The target is a bacterial two-component system response regulator.

Target sequence: MGNETVHVIIIDDEDMVRINLADFLEDEGYVVSHVKSGEEGLELIKKQAYNVAIVDMRLPGIDGNTFILKACAVQPALKYLIHTGSADYTLPEELKMLGICPASILYKPVQDMDIIKAGVVNLLR

Starting nanobody, numbered sequentially along the chain: DVQLVESGGGLVQPGGSLRLSCAASESIAGINILAWYRQGPGEQRELVAVITDDGIAHYADSVKGRFTISRDNAKNMVYLLMSNLRPEDTAVYYCNRSRDAPWGQGTQVTVSS

In silico complex, binder last:
């Protein structure tokens, strides 16, 4: 990867959360796509490659867990940062089986947006 | 709650094959994720394979390339085709929606020469 541009996709149905996160990451130099549903997210990843997906676990239609299970079949190299408002969320076994770590879970609200940037950097190391 | 009943276990020689079946009491078409687990002697129950409602499957590293999970929504069935079986695959096998849902009795698979 070296000096290649990092492409991020955000799947989050909360407009203010999604747009603020996209604006922050664009200001940090990432190329950002964002969608309101897991279904829309799956359509985008069929058309273009991403390095990181930031996934809200509670979505209309398919949930974030189901999104990740399906997305791994489309882009096996895609990395995941889970962004959830569920304070009691723990990583289910099917996501652990894909190699996703509990350190990839960020609970809403994130107090400092630099925490999200650090999460992206850590996933790409 | 949907009841899931496992069957198809048995005694098989190393290198052999078995097909496990899981019959659901209600429609599985709306169940996004179904899975097979196993529990070997003295071990904790471990996830073996998972399948989404539209047929996307994932496998534990220990069974990749040897096991195939499938589902037939019309028949309310989930299957596990096990090939090239090894003694370490000996376990009681369970079908479930999640670790937190009620467990069936399971079906015993024994791989022994």
């Amino acid at each position: 990867m070296g000096n290649e541009t990092v492409h991020v996709i955000i799947i989050d149905d909360e407009d203010m959360v999604r747009i603020n996160l996209a604006d922050f990451l664009e200001d940090e130099g990432y190329v950002v796509s964002h969608v309101k549903s897991g279904e829309e997210g799956l359509e985008l990843i069929k058309k273009q490659a991403y390095n990181v997906a930031i996934v809200d676990m509670r979505l209309p239609g398919i949930d974030g867990n189901t999104f990740i299970l399906k997305a791994c079949a489309v882009q096996p190299a895609l990395k995941y940062l889970i962004h959830t408002g569920s304070a009691d969320y723990t990583l289910p076994e099917e996501l652990k089986m894909l190699g996703i770590c509990p350190a990839s879970i960020l609970y809403k609200p994130v107090q400092d947006m630099d925490i999200i940037k650090a999460g992206v950097v850590n996933l790409l190391r | 709650d949907v009841q899931l009943v496992e069957s198809g276990g048995g005694l098989v020689q190393p290198g052999g094959s078995l097909r496990l079946s899981c019959a659901a009491s209600e429609s599985i078409a709306g169940i996004n994720i179904l899975a097979w687990y196993r529990q070997g002697p003295g071990e904790q129950r471990e996830l073996v394979a998972v399948i989404t409602d539209d047929g996307i499957a994932h496998y534990a590293d220990s069974v990749k390339g040897r096991f195939t999970i499938s589902r037939d929504n019309a028949k309310n069935m989930v299957y596990l085709l096990m090939s090239n079986l090894r003694p370490e695959d000996t376990a009681v096998y369970y079908c479930n929606r999640s670790r937190d849902a009620p467990w069936g009795q399971g079906t015993q698979v024994t791989v022994s020469s």

Every structure and binding outcome here comes from prediction, and none has been measured.

The first design makes the mutation V50→Y in the nanobody's CDR2, and it ranks far worse than the starting sequence. V50 rests against the target's E94, whereas with tyrosine the model cannot place the nanobody reliably. A likely reading is that the space suits a compact side chain and has no room for an aromatic ring. The starting sequence stays on as the parent sequence, the best so far and the basis for the next mutation.

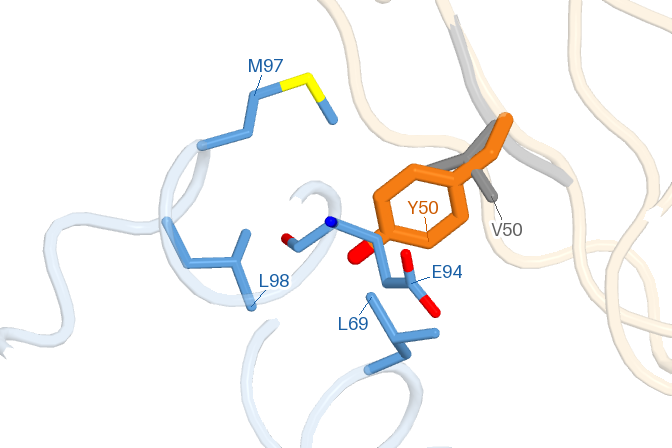
V50→Y laid onto the parent's pose near target L69, E94, M97 and L98, with the old side chain in gray, the new one in orange and target residues in blue. Dashes in these pictures mark polar contacts in a single prediction; a bond that most other predictions lack is treated as absent in the text.

H58→F, also in CDR2, is predicted to be harmful and is dropped. The histidine lies against the target's L69 and L98 and forms a hydrogen bond to the backbone of L69. Phenylalanine offers a ring of similar size but has no nitrogen to make that bond, and its complex comes out uncertain. This suggests that the polar link helps hold the ring in place.

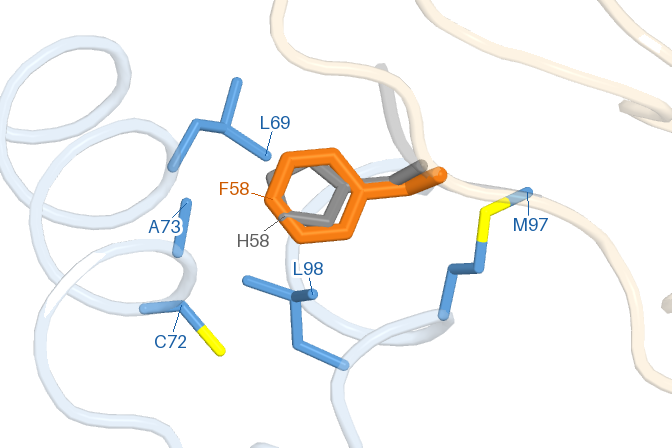
H58→F with target L69, C72, A73, M97 and L98.

With T52→L in CDR2, the design ranks about level with the parent sequence. Leucine touches the same target residues as threonine, L69 and K70. Nearby, the nanobody's N32 picks up a hydrogen bond to target T66, while its I33 loses touch with L69. The gain and the loss may cancel, and the parent keeps its threonine.

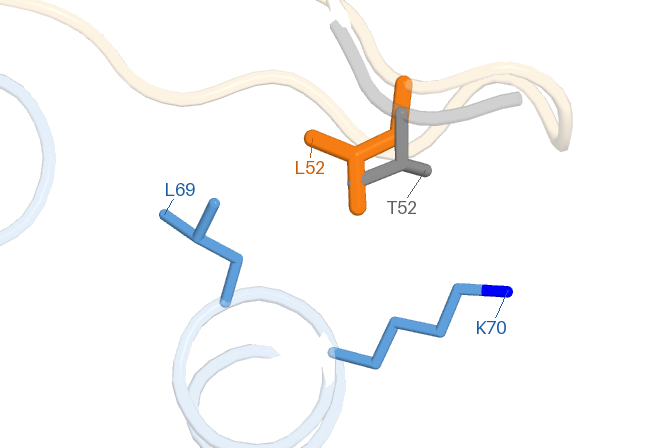
T52→L beside target L69 and K70.

Mutating CDR2 with I56→Q makes binding much less likely, by the model. Isoleucine sits against the target's K70 and A73, and no dependable binding mode emerges once it is gone. Alanine is nonpolar, as is the long stem of lysine, so the two probably form a greasy patch that a flexible, polar glutamine covers poorly. I56 stays.

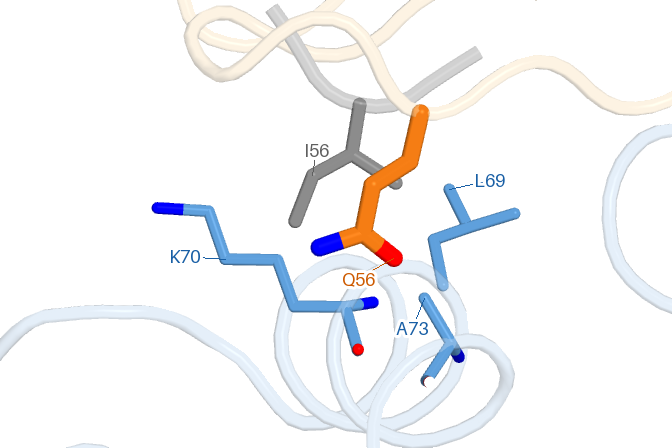
I56→Q with target L69, K70 and A73.

T52→Y is strongly disfavored by the calculation and is discarded. Threonine's contacts with target L69 and K70 give way to a complex the model cannot resolve. Leucine is tolerated here, so some extra bulk is acceptable, but a rigid ring may be more than the site can take.

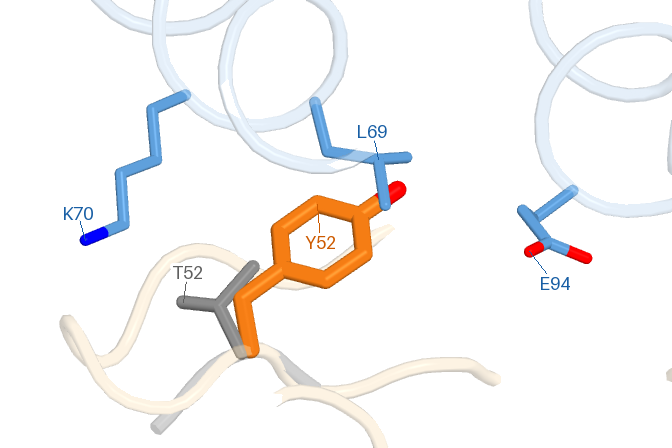
T52→Y laid onto the parent's pose, with target L69, K70 and E94.

For D54→N in CDR2, predicted affinity is lower. The aspartate lies against the target's K70 and forms a salt bridge with it, as does its neighbor in the nanobody, D53. Asparagine has nearly the same shape but no charge, and the docking becomes doubtful. Because so little else changes, the negative charge looks like the important feature. The parent sequence is unchanged.

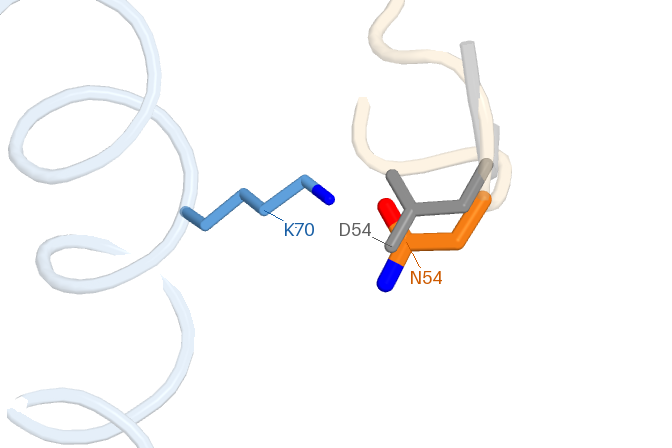
D54→N next to target K70.

The next design carries L34→M in CDR1 and ranks better. Neither leucine nor methionine makes a lasting contact with the target, so the contacts do not explain the gain. This position usually points into a nanobody's core, where a more flexible side chain could adjust how the loop sits, though that is only a guess. The design becomes the new parent sequence.

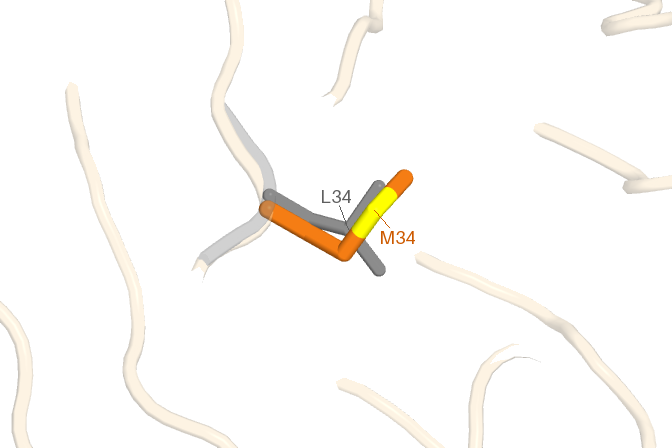
L34→M, with no target residue close enough to be drawn.

On that background, T52→I ranks far worse and is set aside. Threonine in this parent touches target K70, while the isoleucine version finds no convincing fit. Isoleucine is the same size as the tolerated leucine, so volume alone is unlikely to be the cause. Its branch lies closer to the backbone and may crowd the loop, although the parent also differs between the two tests.

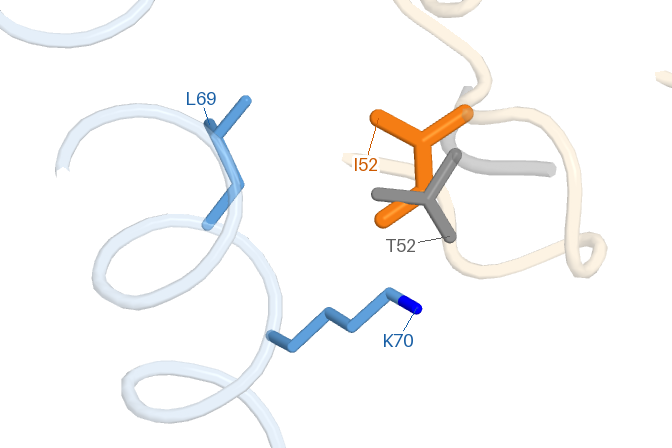
T52→I beside target L69 and K70.

D54→Y is predicted to be very harmful, and the parent sequence stands. A large neutral ring replaces the aspartate that pairs with target K70, leaving the nanobody's position unsettled. The penalty exceeds that of asparagine, perhaps because tyrosine gives up the small polar shape along with the charge.

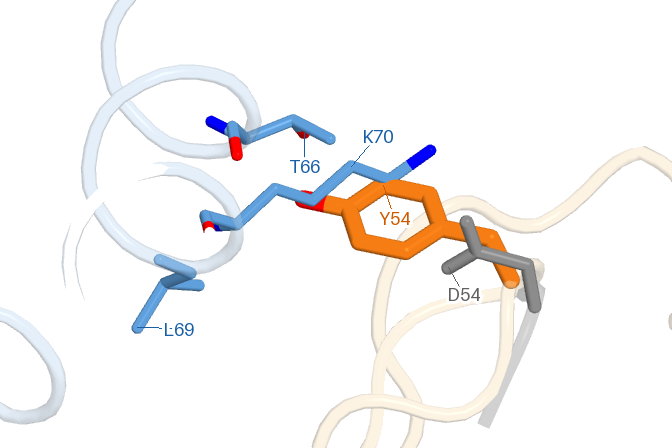
D54→Y laid onto the parent's pose, with target T66, L69 and K70.

The calculation also heavily disfavors D54→K, which is not kept. Where aspartate attracts the target's K70, lysine would bring a second positive charge up to it. The model offers no trustworthy complex, as one would expect if a salt bridge had turned into a repulsion.

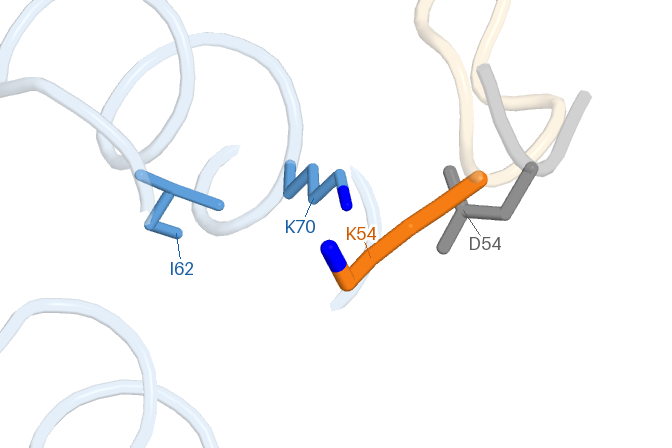
D54→K laid onto the parent's pose, with target I62 and K70.

With T52→S, predicted affinity is much lower, so threonine remains. Serine keeps the hydroxyl but lacks the methyl group, and the contact with target K70 is replaced by an ill-defined docking. Some nonpolar bulk seems necessary here, which threonine and leucine both supply. Given the isoleucine and tyrosine results, its exact shape probably matters too, and the contacts offer no simple rule.

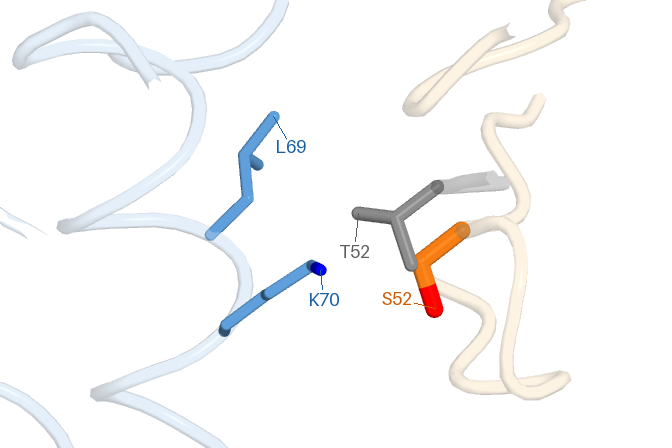
T52→S beside target L69 and K70.

A design with D54→L is far less likely to bind, by the model, and goes no further. Leucine branches much as aspartate does, but it cannot form the salt bridge to target K70, and no clear binding arrangement appears. Hydrophobic contact with the lysine's stem is apparently no substitute for pairing with its charged tip.

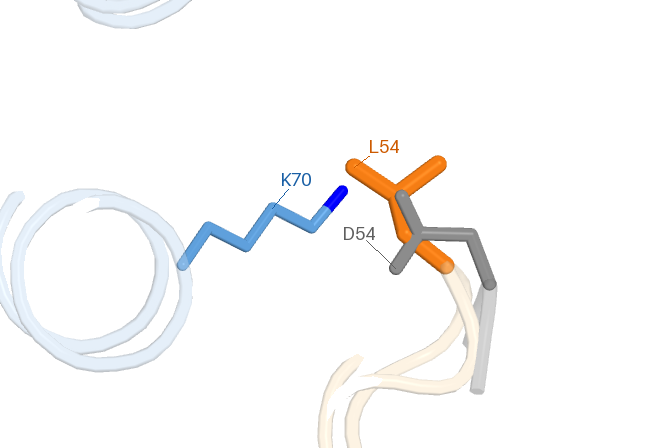
D54→L laid onto the parent's pose, next to target K70.

In CDR3, S98→D is predicted to be helpful. Neither the serine nor the aspartate engages the target consistently, and the neighboring nanobody residue R99 actually loses its salt bridge to target E93. The contacts therefore leave the improvement unexplained, though they hint that this bridge is dispensable. D98 joins M34 in the parent sequence.

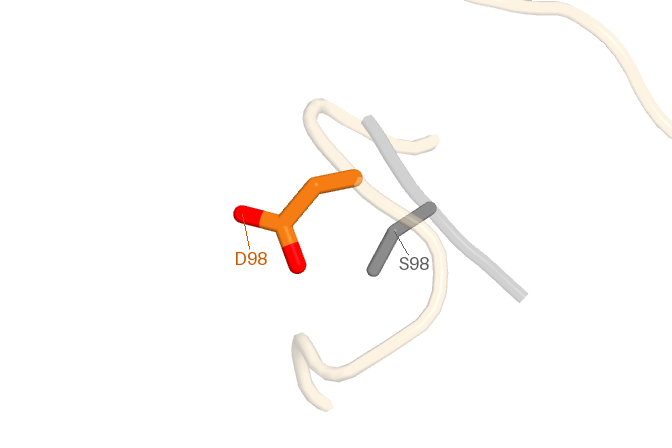
S98→D, with no target residue near enough to be shown.

Y59→I, at the end of CDR2, is predicted to be harmless but no help. Tyrosine only grazes the target's M97, and isoleucine does the same. A residue at the rim of the interface plausibly has little to gain or lose from such a swap. The parent keeps Y59.

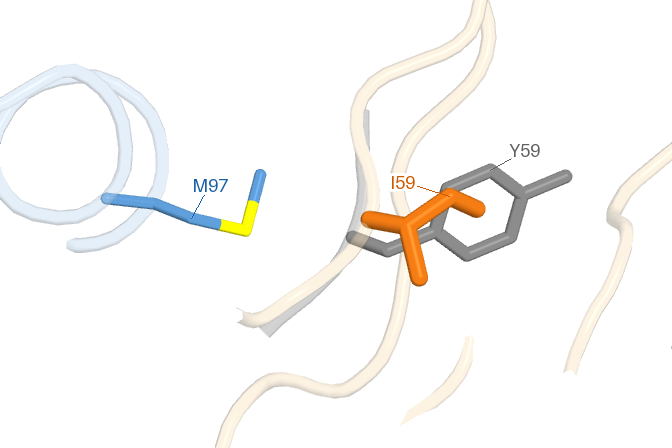
Y59→I near target M97.

The CDR1 mutation I33→M is favored by the calculation. In the parent, isoleucine touches the target's T66 and L69. Methionine keeps L69 and trades T66 for E94, and the salt bridge from nanobody R99 to target E93 returns. The longer, unbranched side chain seems better able to span the gap between the target's helical stretches around L69 and E94. M33 is carried forward with M34 and D98.

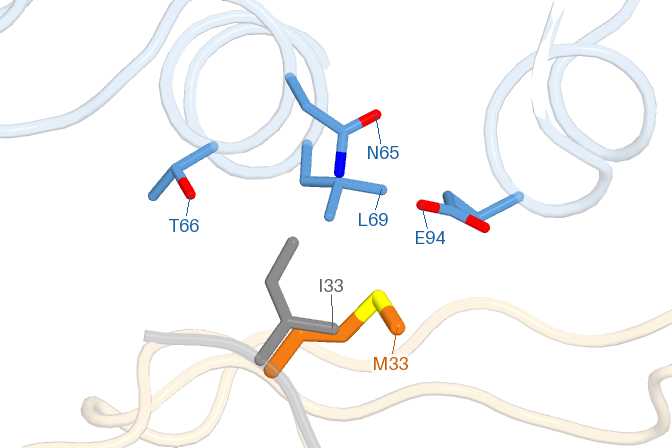
I33→M with target N65, T66, L69 and E94.

D53→L in CDR2 ranks far worse than this new parent sequence and is dropped. D53 forms a salt bridge with target K70, and with leucine in its place the model loses its hold on the complex. D54 is still present but does not rescue the design, which suggests that the lysine is best met by both acidic side chains together.

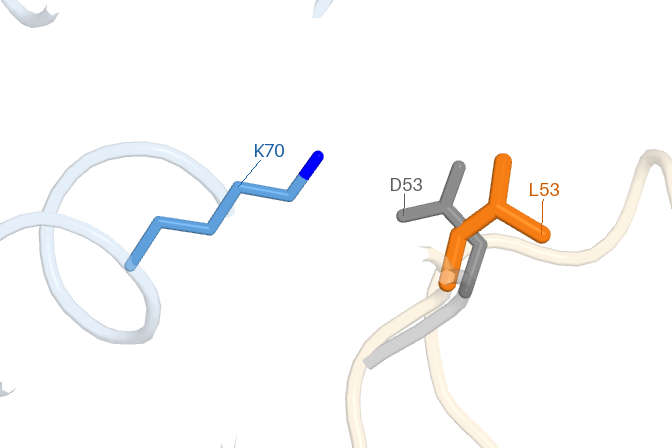
D53→L laid onto the parent's pose, next to target K70.

Predicted affinity is lower with D54→E, so aspartate is retained. Glutamate preserves the salt bridge to target K70 and also leans against that lysine. Since the charge pair survives, the contacts do not show the reason for the loss, but the extra carbon may fit the tight loop less well. Across the substitutions at 54, the two closest mimics of aspartate cost least, and none matches it.

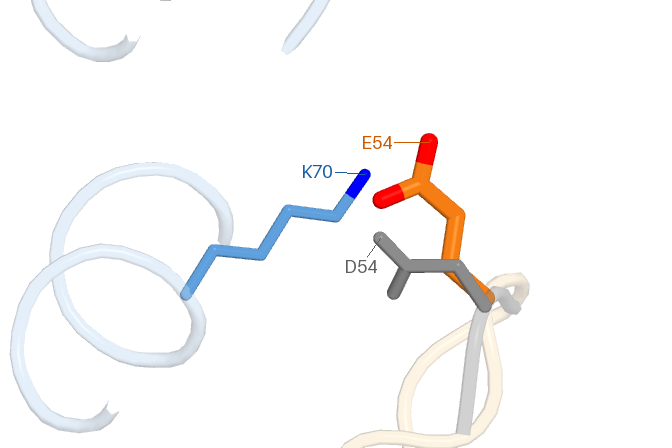
D54→E next to target K70.

R99→A in CDR3 leaves the ranking essentially unchanged. Arginine forms a salt bridge with the target's E93, while alanine has no regular contact with the target. The bridge thus seems to add little, perhaps because water competes well for exposed charges. That fits the S98→D result, and it argues against crediting the restored bridge for the gain from I33→M. With no improvement, the parent keeps R99.

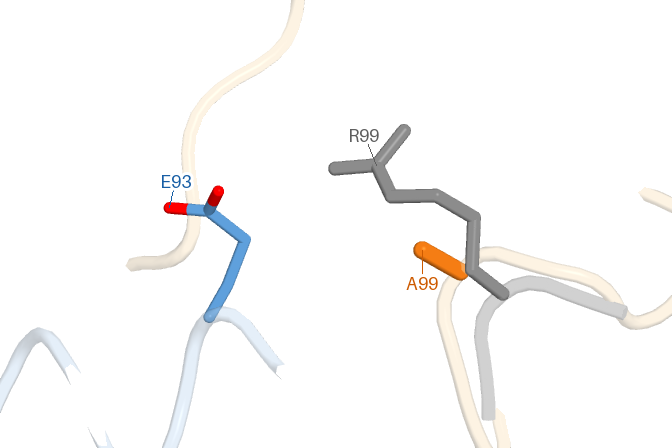
R99→A near target E93.

The best design overall is I33→M/L34→M/S98→D. It ranks far better than the starting nanobody, and the model is confident about its interface.

Final sequence: DVQLVESGGGLVQPGGSLRLSCAASESIAGINMMAWYRQGPGEQRELVAVITDDGIAHYADSVKGRFTISRDNAKNMVYLLMSNLRPEDTAVYYCNRDRDAPWGQGTQVTVSS

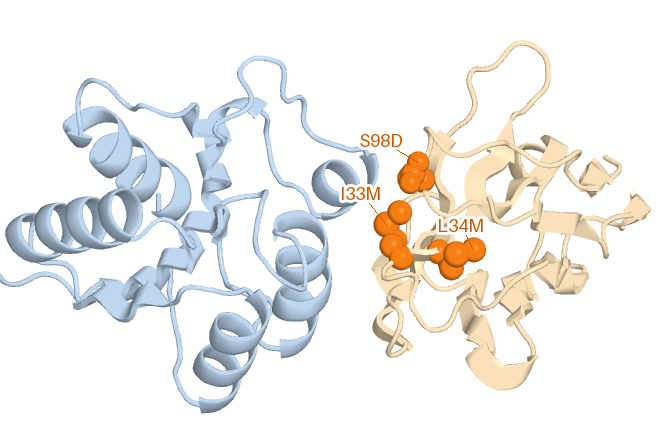
The whole final complex, with the target in pale blue, the nanobody in pale orange and the side chains that differ from the start as orange spheres.

The predictions favor a binder that meets the target's K70 with short acidic side chains and covers the helical surface around it with closely fitted, mostly nonpolar ones. CDR2 does much of this work. D53 and D54 pair with K70, T52 rests against it, and I56 covers both K70 and A73. H58 contacts L69 and L98 while hydrogen bonding to the L69 backbone. In the final model, the nanobody's compact V50 sits against target M97, and its framework L47, which is never mutated, lies on E93, E94 and M97.

Outside CDR2, the calculation prefers a flexible methionine at nanobody position 33, reaching target L69 and E94, with the neighboring N32 touching T66. It also favors M34 and D98, although neither has a stable contact with the target. Positions 59 and 99 each accept the one substitution tested.

The changes to avoid, by these predictions, are removing the charge at 53 or 54, reversing it or lengthening the side chain at 54, placing tyrosine at 50, making 56 polar and giving up the hydrogen bond at 58. Position 52 tolerates leucine, but serine, isoleucine and tyrosine are all strongly disfavored. Every predicted gain here comes from CDR1 or CDR3, with the CDR2 residues left as they are.